Q: The target is a putative auto-transporter adhesin head GIN domain-containing protein from Flavobacteriaceae.

Target sequence: MDELTVAIYGSSYLEIAEGTINRQVFRAYGESEVNTLGMNAGETKITAYGESNFRVNVSDRLKVTCYGETNVSYTGDPEVDKGIIIGEARIRKIG

Starting nanobody: QVQLQESGGGLEQAGDSLRLSCAASGLTFSTYAMGWFRQAPGKEREFVAYISSSGSSTYYTNSVKGRFTISRDNAKNTVYLQMNSLKPEDTAVYYCARDRSVGVIDPYGDYDYWGQGTQVTVSS

A: All structures and binding effects here are computed, not measured, and may be mistaken.

Q: Numbering sequentially along each chain, the first candidate is p.Thr58Gly in the binder's CDR2. Thr58 forms a backbone-to-backbone hydrogen bond with target Glu15. What happens?

A: It ranks worse than the starting design, and no reliable binding pose emerges. Glycine could make the same bond, but its flexibility may loosen the backbone pairing.

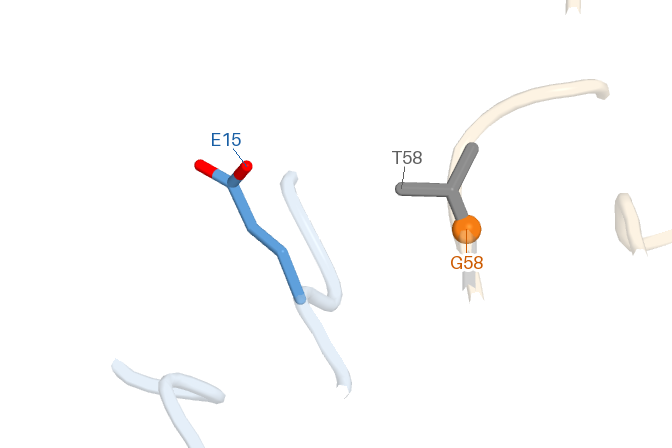
The p.Thr58Gly site beside target Glu15, with the old residue gray, the new one orange and target residues blue. Throughout, dashed lines are the polar contacts of just the one model drawn; the text follows the consensus of the predictions, so the two can differ.

Q: What about p.Val104Arg in CDR3, where valine only grazes target Leu4 and Thr5?

A: Predicted affinity is higher, making this the best design so far. Arginine also only grazes that pair, while binder Ser56 loses its packing against target Glu18 and binder Asp106 loses contact with target Tyr9. The contacts don't explain the gain, though a positive charge may suit this acidic region.

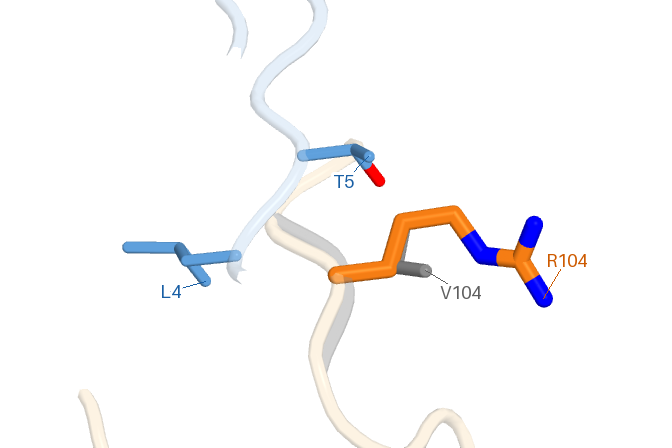
The p.Val104Arg mutation near target Leu4 and Thr5.

Q: How does p.Thr58Tyr fare, at the position paired with target Glu15?

A: It ranks about the same and is not kept. Tyrosine preserves the backbone bond and adds packing and another hydrogen bond to Glu15, so extra contacts need not improve predicted binding.

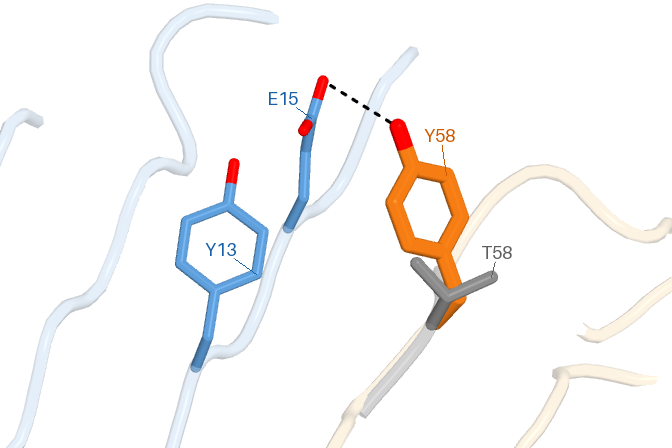
The p.Thr58Tyr mutation with target Tyr13 and Glu15.

Q: In CDR3, Asp106 rests against target Ala7. What does p.Asp106Leu do?

A: The predicted effect is strongly negative, with no dependable pose, so aspartate stays. Its small, charged side chain may support the loop's shape in a way leucine cannot.

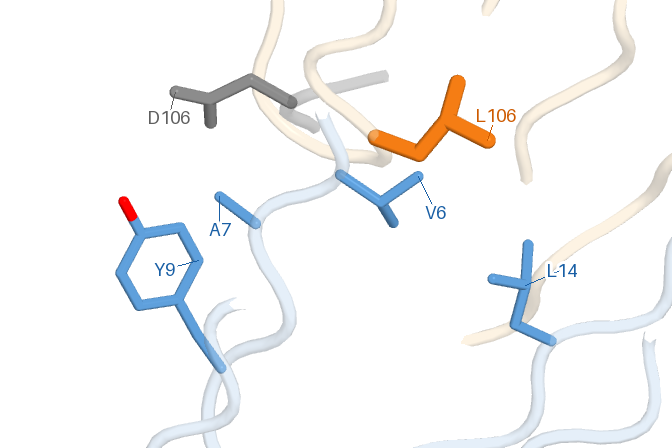
The p.Asp106Leu variant laid onto the earlier pose, with target Val6, Ala7, Tyr9 and Leu14.

Q: Next is p.Thr31Asp/p.Ser57Ala/p.Tyr108Gln. Thr31 in CDR1 has no lasting target contact, Ser57 in CDR2 brushes target Glu15 and Ile16, and Tyr108 in CDR3 lies against target Tyr9. What is the result?

A: It outperforms the best design so far in silico, and all three mutations carry forward. Asp31 still makes no steady contact, Ala57 sits against target Ile16, and Gln108 retains the packing with target Tyr9. Alanine may suit a nonpolar neighbour better than serine, but no single mutation can take the credit.

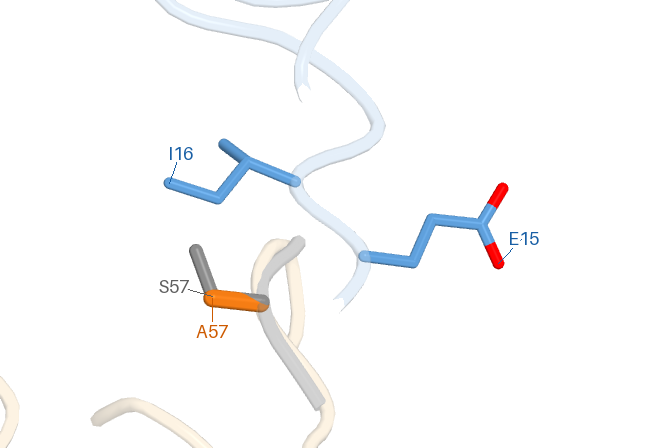
The p.Ser57Ala mutation beside target Glu15 and Ile16.

Q: And p.Ser56Asp/p.Arg104Lys/p.Asp106Asn? Ser56 in CDR2 pairs its backbone with target Ala17 and again touches target Glu18. Arg104 skims target Leu4 and Thr5, and Asp106 meets target Ala7.

A: This candidate ranks far worse and is dropped. It has no convincing pose. Asp56 might repel target Glu18, or the loop might need the charge of Asp106, but the three effects cannot be separated.

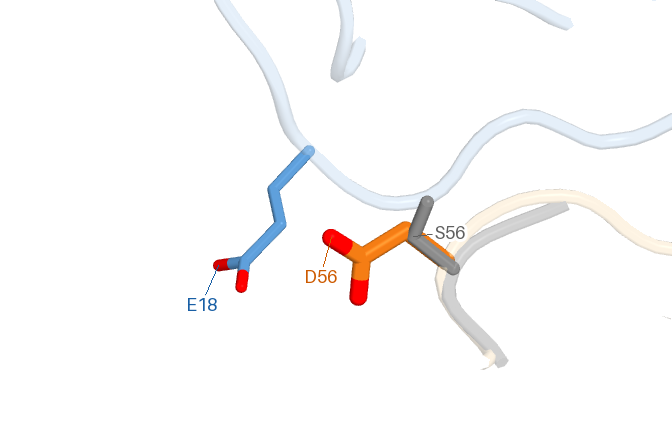
The p.Ser56Asp mutation next to target Glu18.

Q: Thr58 still has its backbone bond to target Glu15. What comes of p.Thr58Leu?

A: It is predicted to bind better and becomes the best design so far. Leucine makes the same backbone bond, so the contacts offer no clear explanation.

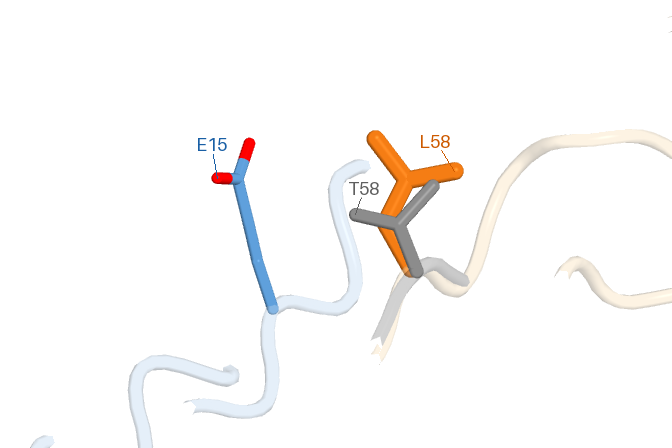
The p.Thr58Leu mutation alongside target Glu15.

Q: Consider p.Ser56Thr/p.Val102Ile/p.Pro107Arg. Ser56 contacts target Ala17 and Glu18, while in CDR3 Val102 just reaches target Met1 and Pro107 leans on target Tyr9. How does it rank?

A: Far worse, and none of these mutations is kept. The pose becomes uncertain. Losing proline's rigidity beside the tyrosine ring is a plausible cause, though this candidate does not isolate it.

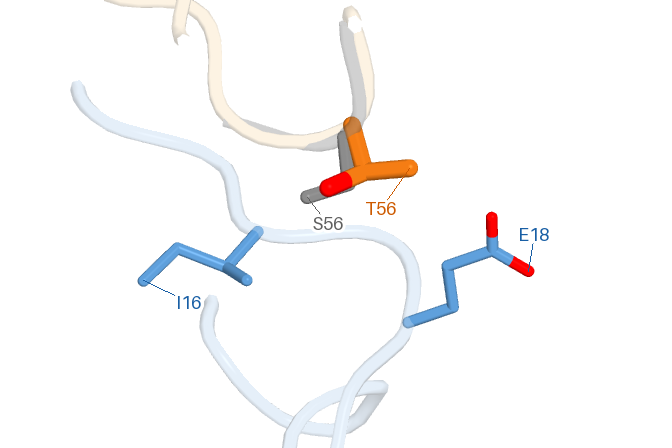
The p.Ser56Thr mutation, with the variant laid onto the earlier pose near target Ile16 and Glu18.

Q: Tyr59 in CDR2 nestles against target Ile8, Ser12 and Leu14, and hydrogen-bonds to the backbone of target Tyr9. What does p.Tyr59Phe do?

A: Predicted affinity is much lower, with no trustworthy pose, so the mutation is rejected. Phenylalanine keeps the ring but lacks the hydroxyl, which suggests that a side-chain hydrogen bond to the target backbone matters here.

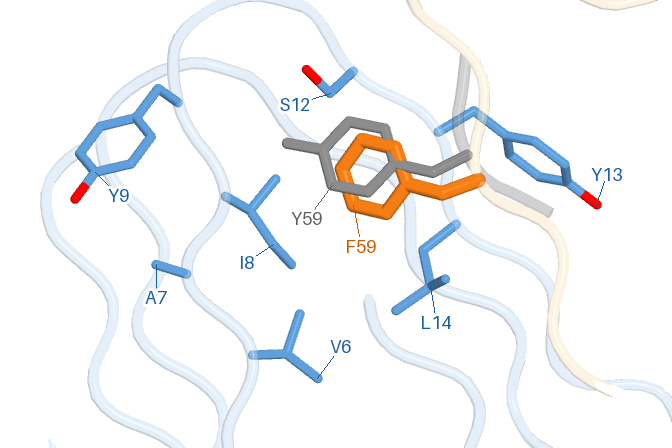
The p.Tyr59Phe mutation among target residues including Ile8, Tyr9, Ser12 and Leu14.

Q: Arg104 has only glancing contact with target Leu4 and Thr5. What about p.Arg104Asp?

A: It underperforms in silico, and arginine stays. Asp104 gains a hydrogen bond to the backbone of target Thr5, but binder Gly103 loses its own bond there, and binder Pro107 comes away from target Tyr9. A negative charge may be unwelcome near target Asp2 and Glu3, shifting the loop.

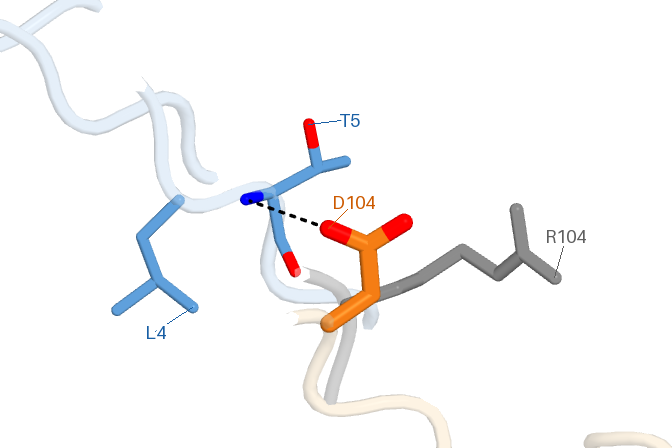
The p.Arg104Asp mutation near target Leu4 and Thr5.

Q: What does p.Ser56Thr do alone, given serine's backbone bond to target Ala17 and its packing against target Glu18?

A: The predicted effect is neutral, and serine is retained. Threonine keeps both contacts, so its extra methyl seems tolerated. The earlier triple's drop therefore probably involves p.Val102Ile or p.Pro107Arg.

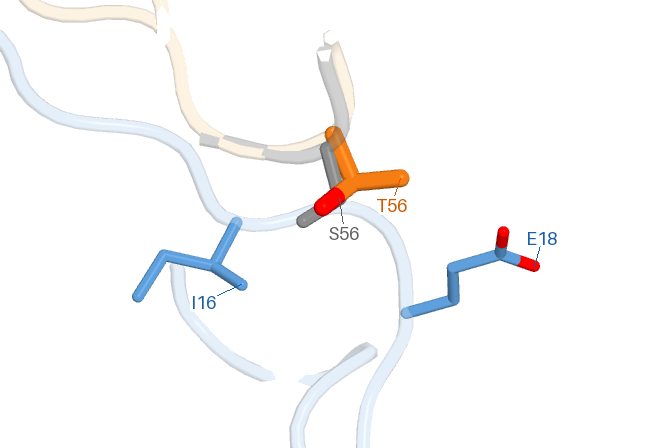
The p.Ser56Thr mutation beside target Ile16 and Glu18.

Q: And p.Pro107Met, replacing the proline that lies against target Tyr9?

A: It is predicted to bind far worse and is discarded. No pose is well supported. Proline probably both shapes CDR3 and offers a compact surface to the aromatic ring, roles a flexible methionine would fill poorly.

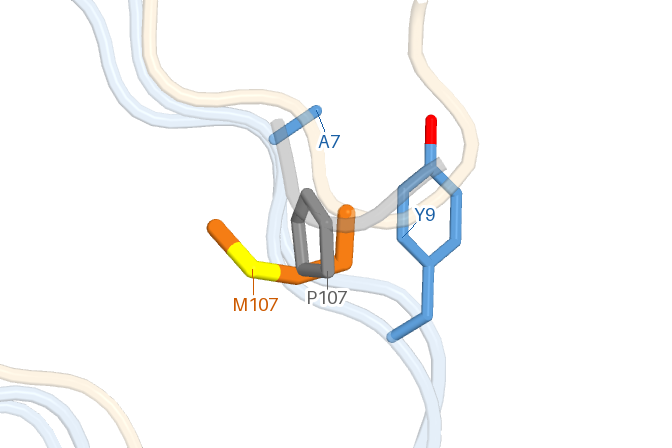
The p.Pro107Met mutation with target Ala7 and Tyr9.

Q: Next is p.Leu58Met/p.Tyr59Met/p.Gly103Pro. Leu58 and Gly103 make backbone bonds with target Glu15 and Thr5, respectively. Tyr59 touches target Ile8, Ser12 and Leu14 and bonds to the Tyr9 backbone. What follows?

A: The candidate ranks far worse and is set aside. Met58 keeps its backbone bond, but Met59 touches only target Leu14, and Pro103 trades the Thr5 bond for contact with target Met1. Gains elsewhere, including a salt bridge from binder Lys65 to target Glu33, do not compensate. Methionine has no hydroxyl and proline no backbone NH, so either could contribute.

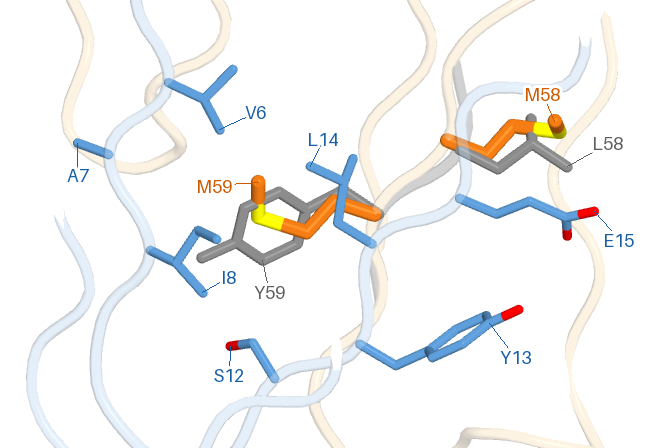
The p.Leu58Met/p.Tyr59Met mutations with target residues including Ile8, Ser12, Leu14 and Glu15.

Q: What about p.Tyr59Ser, at that same tyrosine contacting target Ile8, Tyr9, Ser12 and Leu14?

A: The predicted effect is positive, and this is now the best design so far. Ser59 hydrogen-bonds to the backbone of target Tyr13 and touches target Leu14. Binder Leu58 and Ile105 gain packing against target Glu15 and Ile16, respectively, and binder Gln108 bonds to the backbone of target Tyr9. Meanwhile, binder Ala57, Gly103 and Asp106 lose their respective holds on target Ile16, Thr5 and Ala7.

Serine and tyrosine share a hydroxyl that phenylalanine and methionine lack. That group appears more important than the ring, and the smaller residue may let the interface resettle.

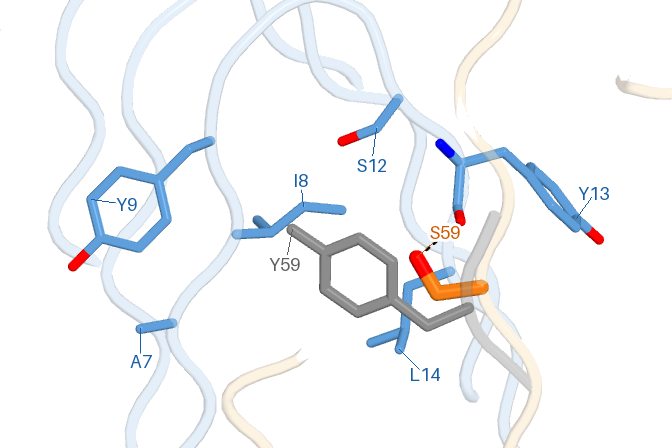
The p.Tyr59Ser mutation among target residues including Tyr9, Tyr13 and Leu14.

Q: Leu58 now has both packing and a backbone bond with target Glu15. How does p.Leu58Val compare?

A: Predicted affinity is essentially unchanged, so leucine stays. Valine keeps the bond but loses the packing, while binder Ala57 regains its contact with target Ile16. Those changes may offset each other.

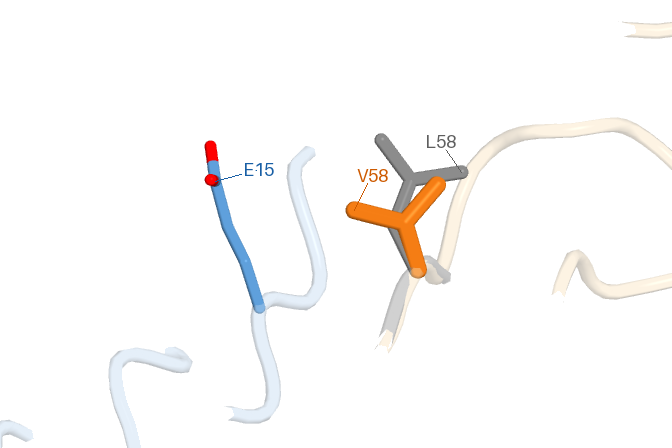
The p.Leu58Val mutation alongside target Glu15.

Q: Ala57 makes only faint contact with target Glu15 and Ile16. What happens with p.Ala57Lys?

A: It underperforms by a wide margin in silico, with no credible pose, and alanine remains. Despite the nearby target glutamates, lysine may be too long for a position that accepts serine and alanine.

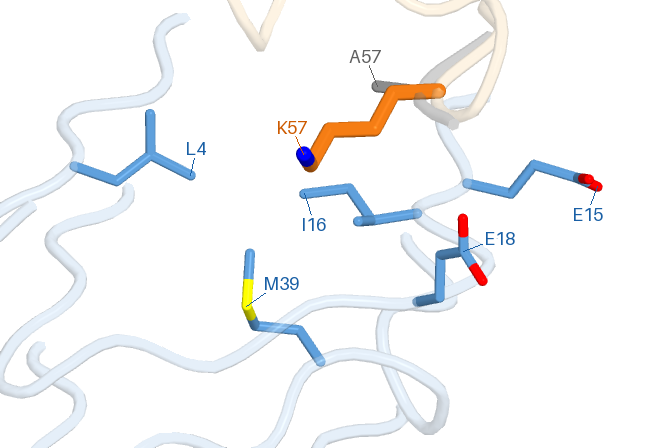
The p.Ala57Lys variant laid onto the earlier pose, with target residues including Glu15, Ile16 and Glu18.

Q: Ser52 in CDR2 has no persistent contact with the target. What does p.Ser52Asn do?

A: It ranks about level with the best design so far and is not adopted. Asparagine makes no steady contact either, which probably explains the lack of effect.

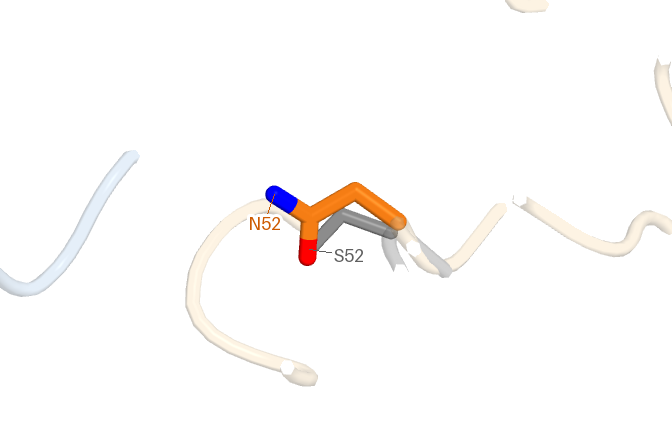
The p.Ser52Asn mutation, with no target residue close enough to be drawn.

Q: Which design is best overall?

A: The one carrying p.Thr31Asp/p.Ser57Ala/p.Thr58Leu/p.Tyr59Ser/p.Val104Arg/p.Tyr108Gln. It ranks far better than the start, and its interface is predicted with confidence.

Final sequence: QVQLQESGGGLEQAGDSLRLSCAASGLTFSDYAMGWFRQAPGKEREFVAYISSSGSALSYTNSVKGRFTISRDNAKNTVYLQMNSLKPEDTAVYYCARDRSVGRIDPQGDYDYWGQGTQVTVSS

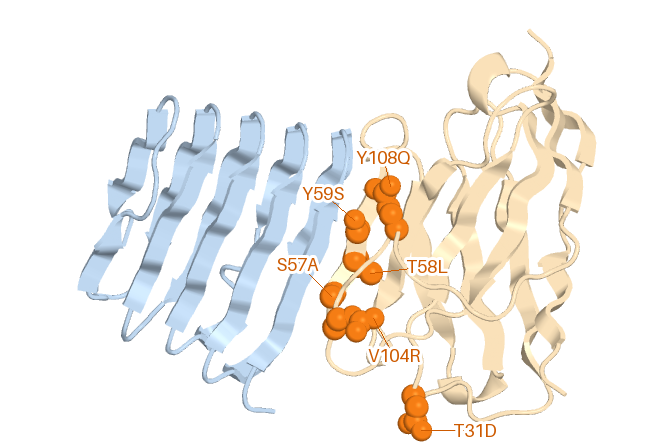
The final complex, with the target pale blue, the binder pale orange and side chains that differ from the start as orange spheres.

Q: What does this target want from a binder?

A: The predictions favor backbone pairing along the target's N-terminal strands and the adjoining loop. Binder Ser56, Leu58, Tyr60 and Asn62, running from CDR2 into the framework, pair with target Ala17, Glu15, Tyr13 and Ser11, respectively. In CDR3, Ile105 pairs with target Thr5 and Ala7 and sets its hydrophobic side chain against target Leu4, Val6 and Ile16. Binder Lys65 and Gln108 rest against target Tyr13 and Tyr9. Binder positions 60, 62, 65 and 105 are never varied, so their preferences are untested.

Elsewhere in the binder, the predictions favor serine or threonine at 56, a small residue at 57, leucine or valine at 58, and a hydroxyl at 59, preferably serine's. In CDR3 they favor arginine at 104 and keeping Asp106 and Pro107, perhaps for loop shape.

They argue against lysine at 57, glycine at 58, a nonpolar residue at 59 and aspartate at 104. Aspartate at 56 and proline at 103 are also suspect, although each appears only alongside other mutations.